User: My starting design is an antibody Fv against a DsrE/DsrF-like family protein. How does it sit?

Target: MMGKLFVVATYGADDPNRATLAFLAAKAAKENGDDVELFLMNDAVLLAREGVAKNIQGVGLAPFPELLEILQILEVPILICKPCAEARGMTEEDLVEGAEMSGMYDLAEKAVESSVLSI

Starting design: VH: QVQLQQSRAELARPGASVKMSCKASGYSRNLRFVQWVKQRPGQALEWIGYIGVKKGYTKNNQKFKDKATLTADKSSSTAYMQLSSLTSDDSAVYYCARTGRERMYWGQGTTLTVSS VL: DIVLTQSPAILSVTPGDSVSLSCRASQSVKFMLHWYQQRSHESPRLLITYASRLASGIPSRFSGNGSGTDFTLNINSVETEDFGMYFCQQLMDLPLTFGGGTKLEIK

Predicted starting complex, target first:
């Protein structure tokens, strides 16, 4: 039976392990045949900024750029908190392939419809 | 509806190069990731690689590393594939495709014939 | 590369028969397996995602099961439009390889 997982990530370069674990959880959900979406907020929005992923390396974890790549190829939605991104000087043009701006109404709607994992 | 329109059939000689295209059309969102697939007559599908149309990121199947070059033009929402040093083994239908969650959008295919 | 082996290569049936097509992976792909149908002179058509999820618009006579290395596509009561080629594809690792295909043909 297919499940639906909504992963809310709040850490970026400020905690590379948690940033990586959020994406690992999304990948694992796909491997198990579940639907998954990622929502990046707070410092995690920077993970979707072009050029940032290469600098993210957790201790004892898979390289973050590899995780981002496979999730992009699988077209896992990567939604970005727009106010969080704007506060950090990001624009739509700064986003990696497959990431798009979103907001708190979309977060709330998807969270109500899913099993939520916040990291 | 998203439609992927591929360029017309190509006839080429051994040793030449060809460049084929895959353009998104219709009232849908921008083309994001385009995958390329080869199919020789009566044969299985072979995955060639992908390209992100906005940023130009690519990854090729190692088998096609020196054969296929993937490029894109985000302003026209068009992906391109160039095949070089053609041989008769390159004669095939080439598809572009975009994977969605519940649906995969396939182009109609471009037939390449390489004849001596 | 992960190798997908499909069997049988050719399956000859009469409309109304129920059939099962096999796809075996050289290493575990968990549930990361799609099934496609390709009728003559057409582009492939997605049938099943993630081993068992029916794709949008696909008739319920199609179903899939399996995980890890052994996967089955089932067609309950084959219809005339079902004849053609069937391919599996794994999405676990790059390159995203396809199986060699099973031809479903009329007896």
């Amino acid at each position: 039976m297919m499940g639906k997982l909504f992963v809310v990530a709040t850490y970026g370069a400020d905690d590379p392990n948690r940033a990586t674990l959020a994406f690992l959880a999304a990948k694992a959900a796909k491997e198990n045949g579940d639907d998954v979406e990622l929502f990046l907020m707070n410092d995690a929005v920077l993970l979707a900024r072009e050029g940032v992923a290469k600098n993210i390396q957790g201790v004892g974890l898979a390289p973050f750029p590899e995780l981002l790549e496979i999730l992009q190829i699988l077209e896992v939605p990567i939604l970005i908190c727009k106010p969080c991104a704007e506060a950090r000087g990001m624009t739509e043009e700064d986003l990696v392939e497959g990431a798009e701006m979103s907001g708190m109404y979309d977060l709330a709607e998807k969270a109500v419809e899913s099993s939520v994992l916040s990291i | 509806q998203v439609q992927l329109q591929q360029s017309r059939a190509e006839l080429a000689r051994p040793g030449a190069s060809v460049k084929m295209s895959c353009k998104a059309s219709g009232y849908s969102r921008n083309l994001r990731f385009v995958q390329w697939v080869k199919q020789r007559p009566g044969q299985a599908l072979e995955w060639i690689g992908y390209i992100g149309v906005k940023k130009g990121y690519t990854k090729n199947n190692q088998k096609f590393k020196d054969k296929a070059t993937l490029t894109a033009d985000k302003s026209s929402s068009t992906a391109y594939m160039q095949l070089s040093s053609l041989t008769s083994d390159d004669s095939a239908v080439y598809y572009c495709a975009r994977t969605g969650r519940e649906r995969m959008y396939w182009g109609q295919g471009t037939t390449l014939t390489v004849s001596s | 590369d992960i190798v997908l082996t499909q069997s049988p290569a050719i399956l000859s049936v009469t409309p109304g028969d129920s059939v099962s097509l096999s796809c075996r992976a050289s290493q575990s792909v968990k549930f990361m397996l799609h099934w496609y149908q390709q009728r003559s002179h057409e582009s492939p058509r997605l049938l099943i995602t993630y081993a068992s999820r029916l794709a949008s618009g696909i008739p319920s006579r199609f179903s899939g099961n399996g995980s890890g290395t052994d996967f089955t596509l089932n067609i309950n009561s084959v219809e005339t439009e079902d004849f053609g080629m069937y391919f599996c594809q794994q999405l676990m690792d790059l390159p995203l390889t396809f199986g060699g295909g099973t031809k479903l043909e009329i007896k």

Reply: It covers a largely acidic face. HC and LC mark heavy- and light-chain residues, numbered sequentially along each chain. HC R32, K55, R98 and R101 form salt bridges with target glutamates, while the CDR-H2 backbone hydrogen-bonds to target E97. HC Y50 and LC L94 rest against target I73, and CDR-L1 meets the helix bearing target K30 and E31. All structures and binding effects here come from prediction, not measurement.

User: Claim: the mutant with HC F33Y, LC F31L and LC Y50F binds better than the starting design. Agree or disagree?

Reply: Disagree; it is predicted to bind worse. HC Y33 adds a hydrogen bond to the target E97 backbone, but LC L31 loses the backbone bond to target E31, and LC F50 lacks the hydroxyl that bonded target K30. Salt bridges to target E75 and D35 also go. These losses may outweigh the gain.

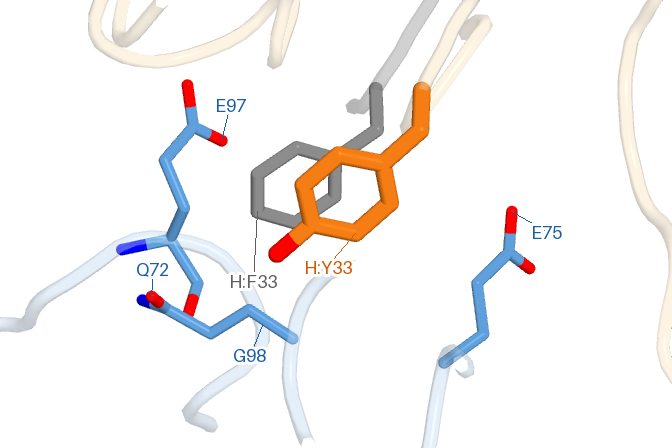
HC F33Y beside target Q72, E75, E97 and G98, with the old side chain gray, the new one orange and target residues blue. In every panel, a dashed line is a polar contact in that particular model; some don't hold up in repeat predictions, and the text doesn't count them.

User: Is LC L91K harmful or helpful?

Reply: Neither, by prediction. The leucine lies against target L74, which the lysine only grazes, so that hydrophobic contact seems dispensable. The starting design remains the working design.

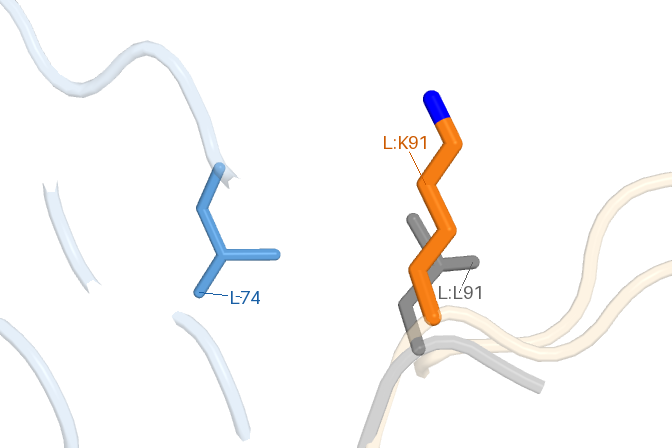
LC L91K beside target L74.

User: Does the mutant with HC Y50R, HC K54A and LC F31T bind less or more avidly?

Reply: Far less avidly, as modelled. The original residues hydrogen-bond to target E69, E92, E97 and E31. The mutant has no reliable pose, so its contacts cannot explain the drop.

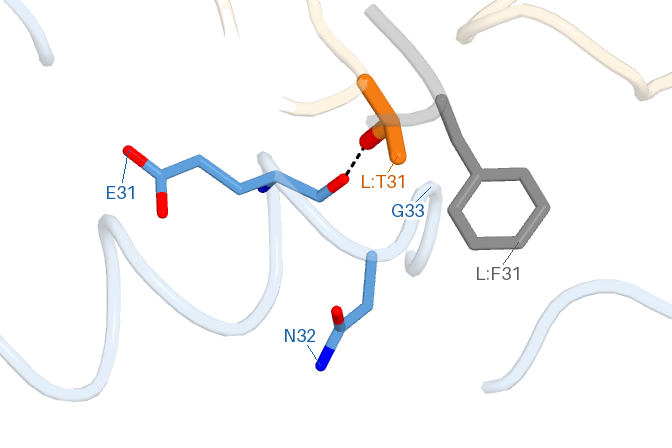
LC F31T with target E31, N32 and G33.

User: Claim: HC Y57Q improves on the working design. Agree?

Reply: Agree, it is predicted to bind far better. The tyrosine in CDR-H2 only brushes target E97, whereas the glutamine hydrogen-bonds to target Q72. HC K59 and LC L94 also settle against target E69. A slimmer, flexible amide probably suits this polar spot better than a ring. This becomes the working design.

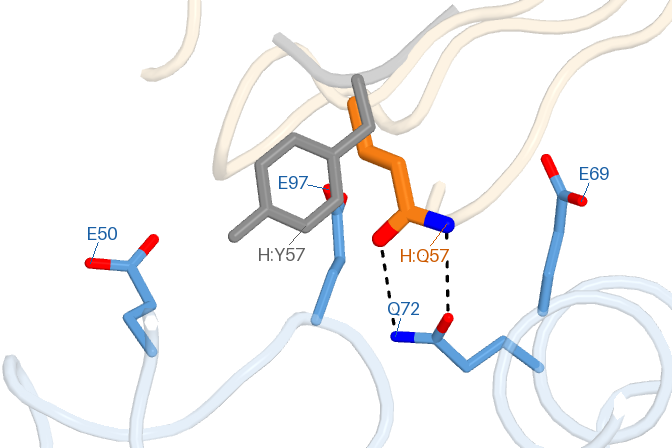
HC Y57Q among target E50, E69, Q72 and E97.

User: Are HC Y50M, G52R, Q57D and R98H together harmful or helpful?

Reply: Very harmful, the prediction says. HC R52 gains a salt bridge to target E69 and a hydrogen bond to target Q72, but HC M50 loses its bond to E69. HC D57 gives up Q72 and puts a negative charge near E69, while HC H98 loses the salt bridge to target E75. The pose shifts, and blame cannot be apportioned.

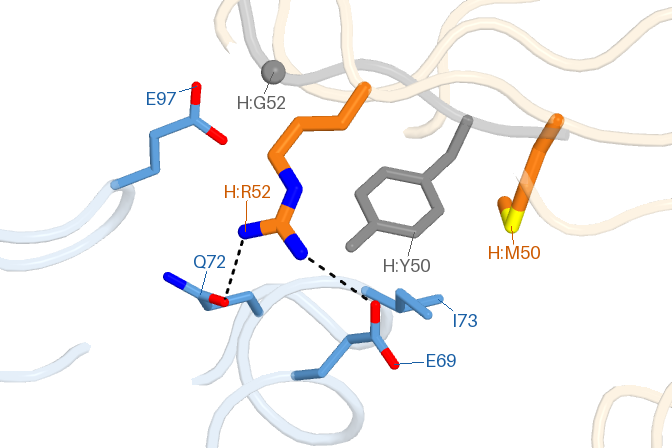
HC Y50M and G52R with target E69, Q72, I73 and E97.

User: With HC R101K plus LC F31K, R53H and D93S, is binding less or more avid?

Reply: More avid, as computed, and all four are carried forward. HC K101 keeps the salt bridge to target E37, and LC K31 keeps the backbone bond to target E31. LC H53 still touches target M2 and G33 but loses the salt bridge to target D35. LC position 93 makes no lasting contact either way. These contacts do not explain the gain.

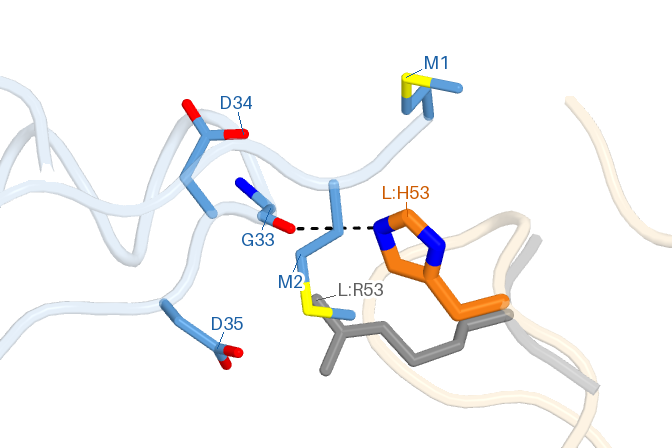
LC R53H near target M1, M2, G33, D34 and D35.

User: Claim: the LC L96F mutant is a better binder. Agree or disagree?

Reply: Disagree; it is predicted to be about equal. The ring fits against target I70 and I73, which the leucine scarcely reaches, yet the extra hydrophobic contact brings no evident benefit. The leucine stays.

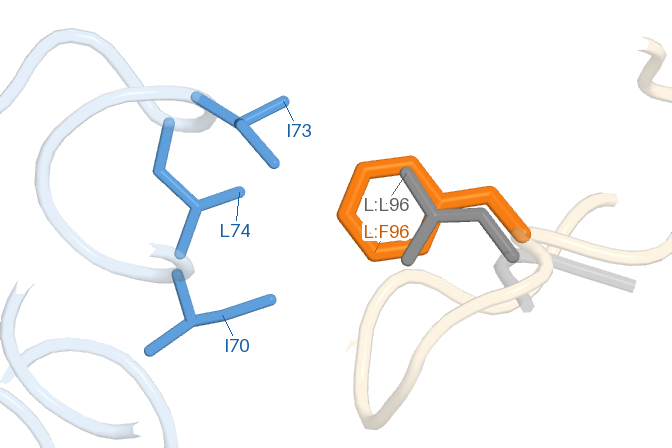
LC L96F beside target I70, I73 and L74.

User: Do HC T99A and G100Y with LC H53K and M92E harm or help?

Reply: Neither, in the model, so none is kept. HC A99 gains contact with target L74, while HC Y100, like the glycine, hardly meets target E75. LC K53 loses target M2 and the bond to the G33 backbone. LC E92 forms a salt bridge with target K27 but sits near the like-charged target E31. Gains and losses may cancel.

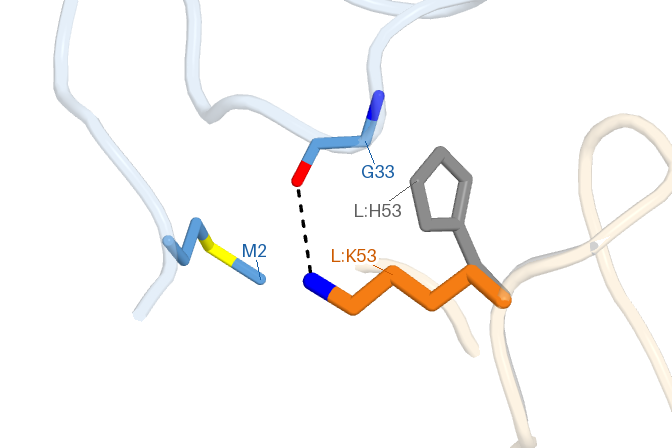
LC H53K near target M2 and G33, with the old binder laid onto the new pose.

User: Does the HC V53I mutant bind less or more avidly?

Reply: About equally avidly, by prediction. Both residues bond to target E97 through their backbone, so an extra carbon probably matters little. The valine stays.

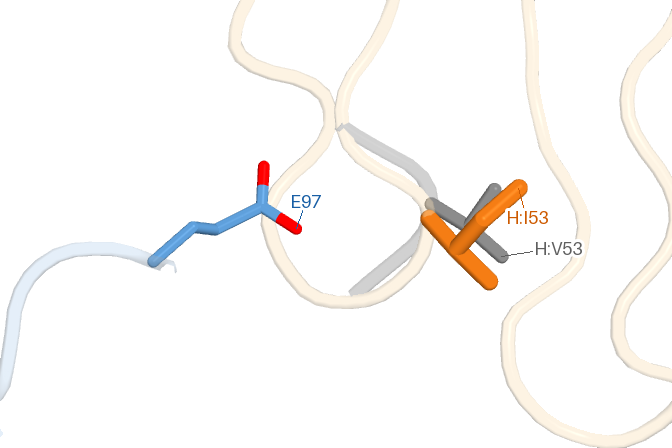
HC V53I beside target E97.

User: Claim: HC T99A, HC E102Q and LC K30D together beat the working design. Agree?

Reply: Agree, predicted binding is better, and this becomes the working design. HC E102 has no stable contact, whereas the glutamine touches target M2 and G33 and hydrogen-bonds to the backbone of target K30 and D34. A neutral amide plausibly approaches this acidic region more easily. LC D30 trades a salt bridge with target E31 for one with target K27, though E31 remains close. HC A99 again meets target L74, as it does in a mutant with no net gain. No substitution can be credited alone.

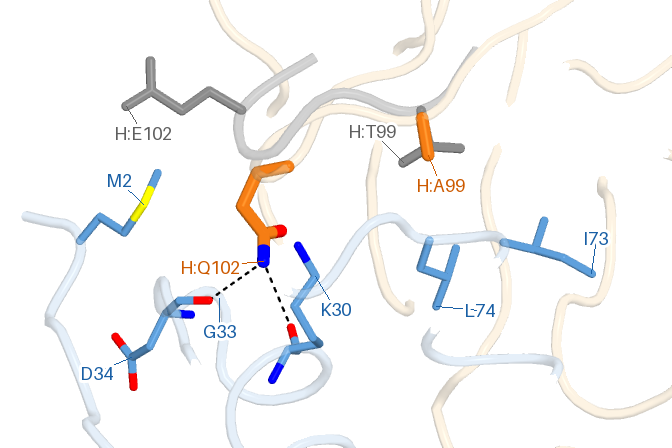
HC E102Q and T99A with target M2, K30, G33, D34, I73 and L74, the old binder laid onto the new pose.

User: Is combining HC F33Y, HC R98K and LC D30S harmful or helpful?

Reply: Harmful, as modelled. HC Y33 adds hydrogen bonds to target Q72 and E97 but loses target G98 and the backbone bond to target E75. HC K98 retains the E75 salt bridge with less close contact. LC S30 swaps the target K27 salt bridge for a hydrogen bond to target E31, and HC Q102 loses part of its hold. A looser fit around E75 may contribute.

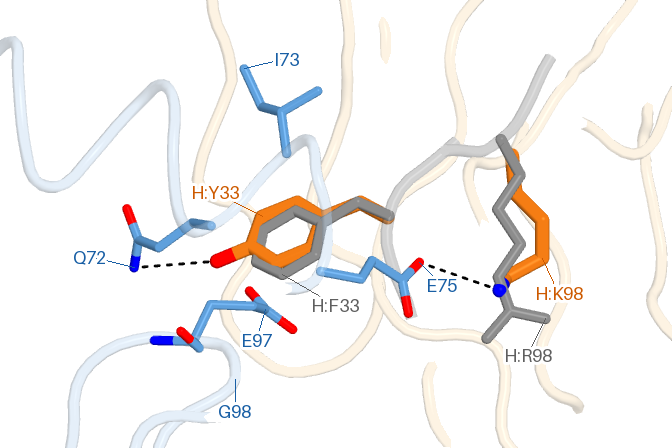
HC F33Y and R98K among target Q72, I73, E75, E97 and G98.

User: With HC G56I, LC Y50W and LC L96Y, is binding less or more avid?

Reply: Far less avid, by prediction. LC W50 adds target L74 and a bond to the target K30 backbone, and LC Y96 reaches target I70 and I73. However, HC positions 56 and 57 both lose their backbone bonds to target E97. The branched isoleucine may distort that loop, although the added aromatic bulk could also be responsible.

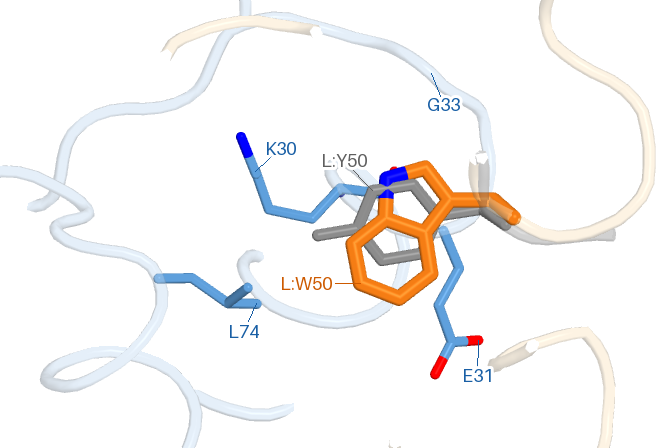
LC Y50W beside target K30, E31, G33 and L74.

User: Claim: HC F33L, V53M and G100A with LC L94F make a better binder. Agree?

Reply: Disagree; predicted binding is worse. HC M53 gains a backbone bond to target E97, and LC F94 extends to target E66. But HC L33 loses the ring's contacts with target E75 and G98, HC A100 no longer skims target K30, and HC A99 leaves target L74. Losing the broad aromatic face is one plausible cause.

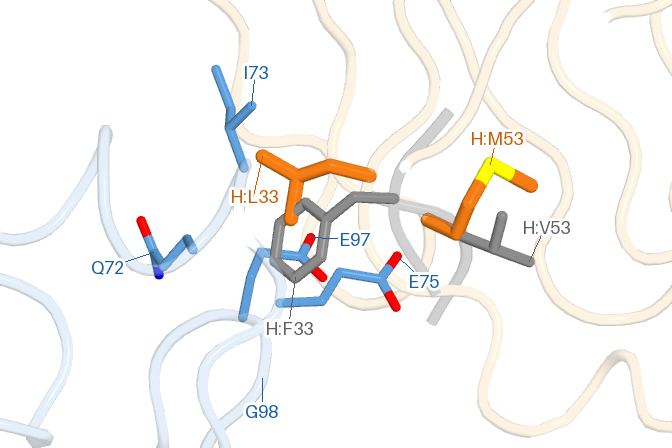
HC F33L and V53M with target Q72, I73, E75, E97 and G98.

User: Is HC G56R harmful or helpful?

Reply: Neither, as computed. Unlike the isoleucine, arginine keeps the backbone bond to target E97, so glycine is apparently not essential here. The added charge finds no partner, and the glycine stays.

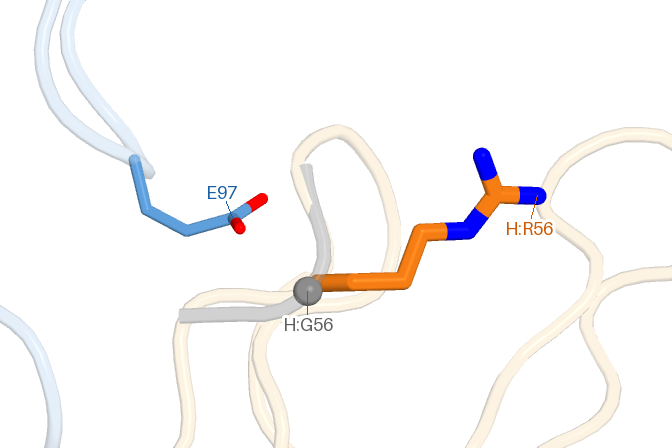
HC G56R beside target E97.

User: Does the HC K54L mutant bind less or more avidly?

Reply: About equally avidly, in the prediction. Leucine gives up the salt bridge to target E92 but keeps the backbone bond to target E97, which may matter more. The lysine stays.

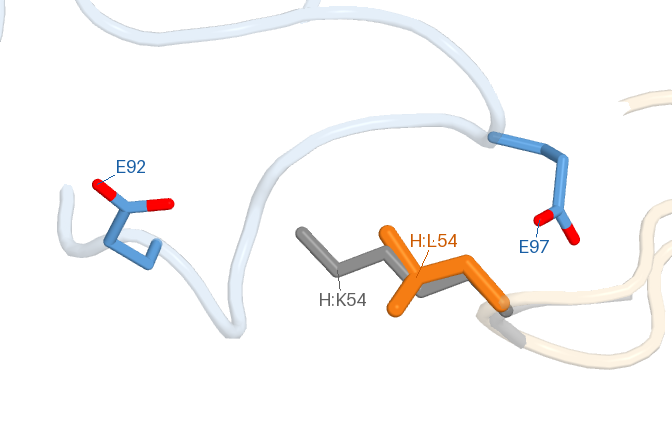
HC K54L near target E92 and E97.

User: Which design is best overall?

Reply: The one carrying HC Y57Q, T99A, R101K and E102Q with LC K30D, F31K, R53H and D93S. It is predicted to bind far better than the start, with a confidently modelled interface.

Final design: VH: QVQLQQSRAELARPGASVKMSCKASGYSRNLRFVQWVKQRPGQALEWIGYIGVKKGQTKNNQKFKDKATLTADKSSSTAYMQLSSLTSDDSAVYYCARAGKQRMYWGQGTTLTVSS VL: DIVLTQSPAILSVTPGDSVSLSCRASQSVDKMLHWYQQRSHESPRLLITYASHLASGIPSRFSGNGSGTDFTLNINSVETEDFGMYFCQQLMSLPLTFGGGTKLEIK

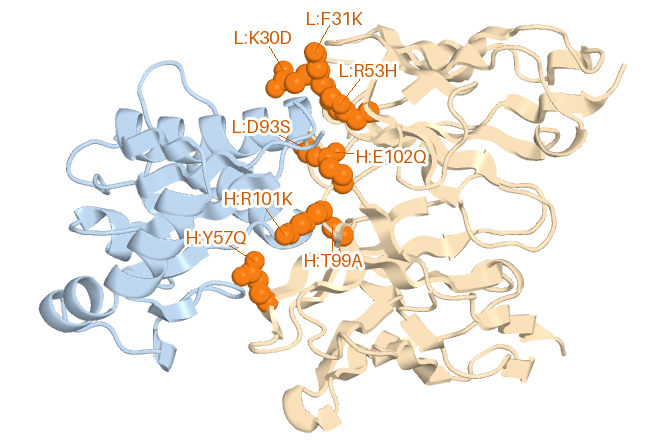
The whole final complex, target pale blue and binder pale orange, with side chains that differ from the start as orange spheres.

User: What does this target want from a binder?

Reply: The predictions favor well-placed neutral amides. The clearest is glutamine at HC 57, facing target Q72; glutamine at HC 102, reaching the target backbone, has support only in combination. They also favor a CDR-H2 backbone that stays bonded to target E97.

Positive side chains at HC 55, 59, 98 and 101 pair with target E50, E69, E75 and D35, while LC D30 meets target K27. HC F33, HC Y50 and LC L94 cover target I73. Every mutant replacing one of these three, HC R98 or LC Y50 has weaker predicted binding, though always alongside other substitutions.

Extra bulk or positive charge alone is not rewarded at the positions tried. The predictions suggest avoiding an acid at HC 57 near target E69, and combinations that loosen the hold on target E75 and E97.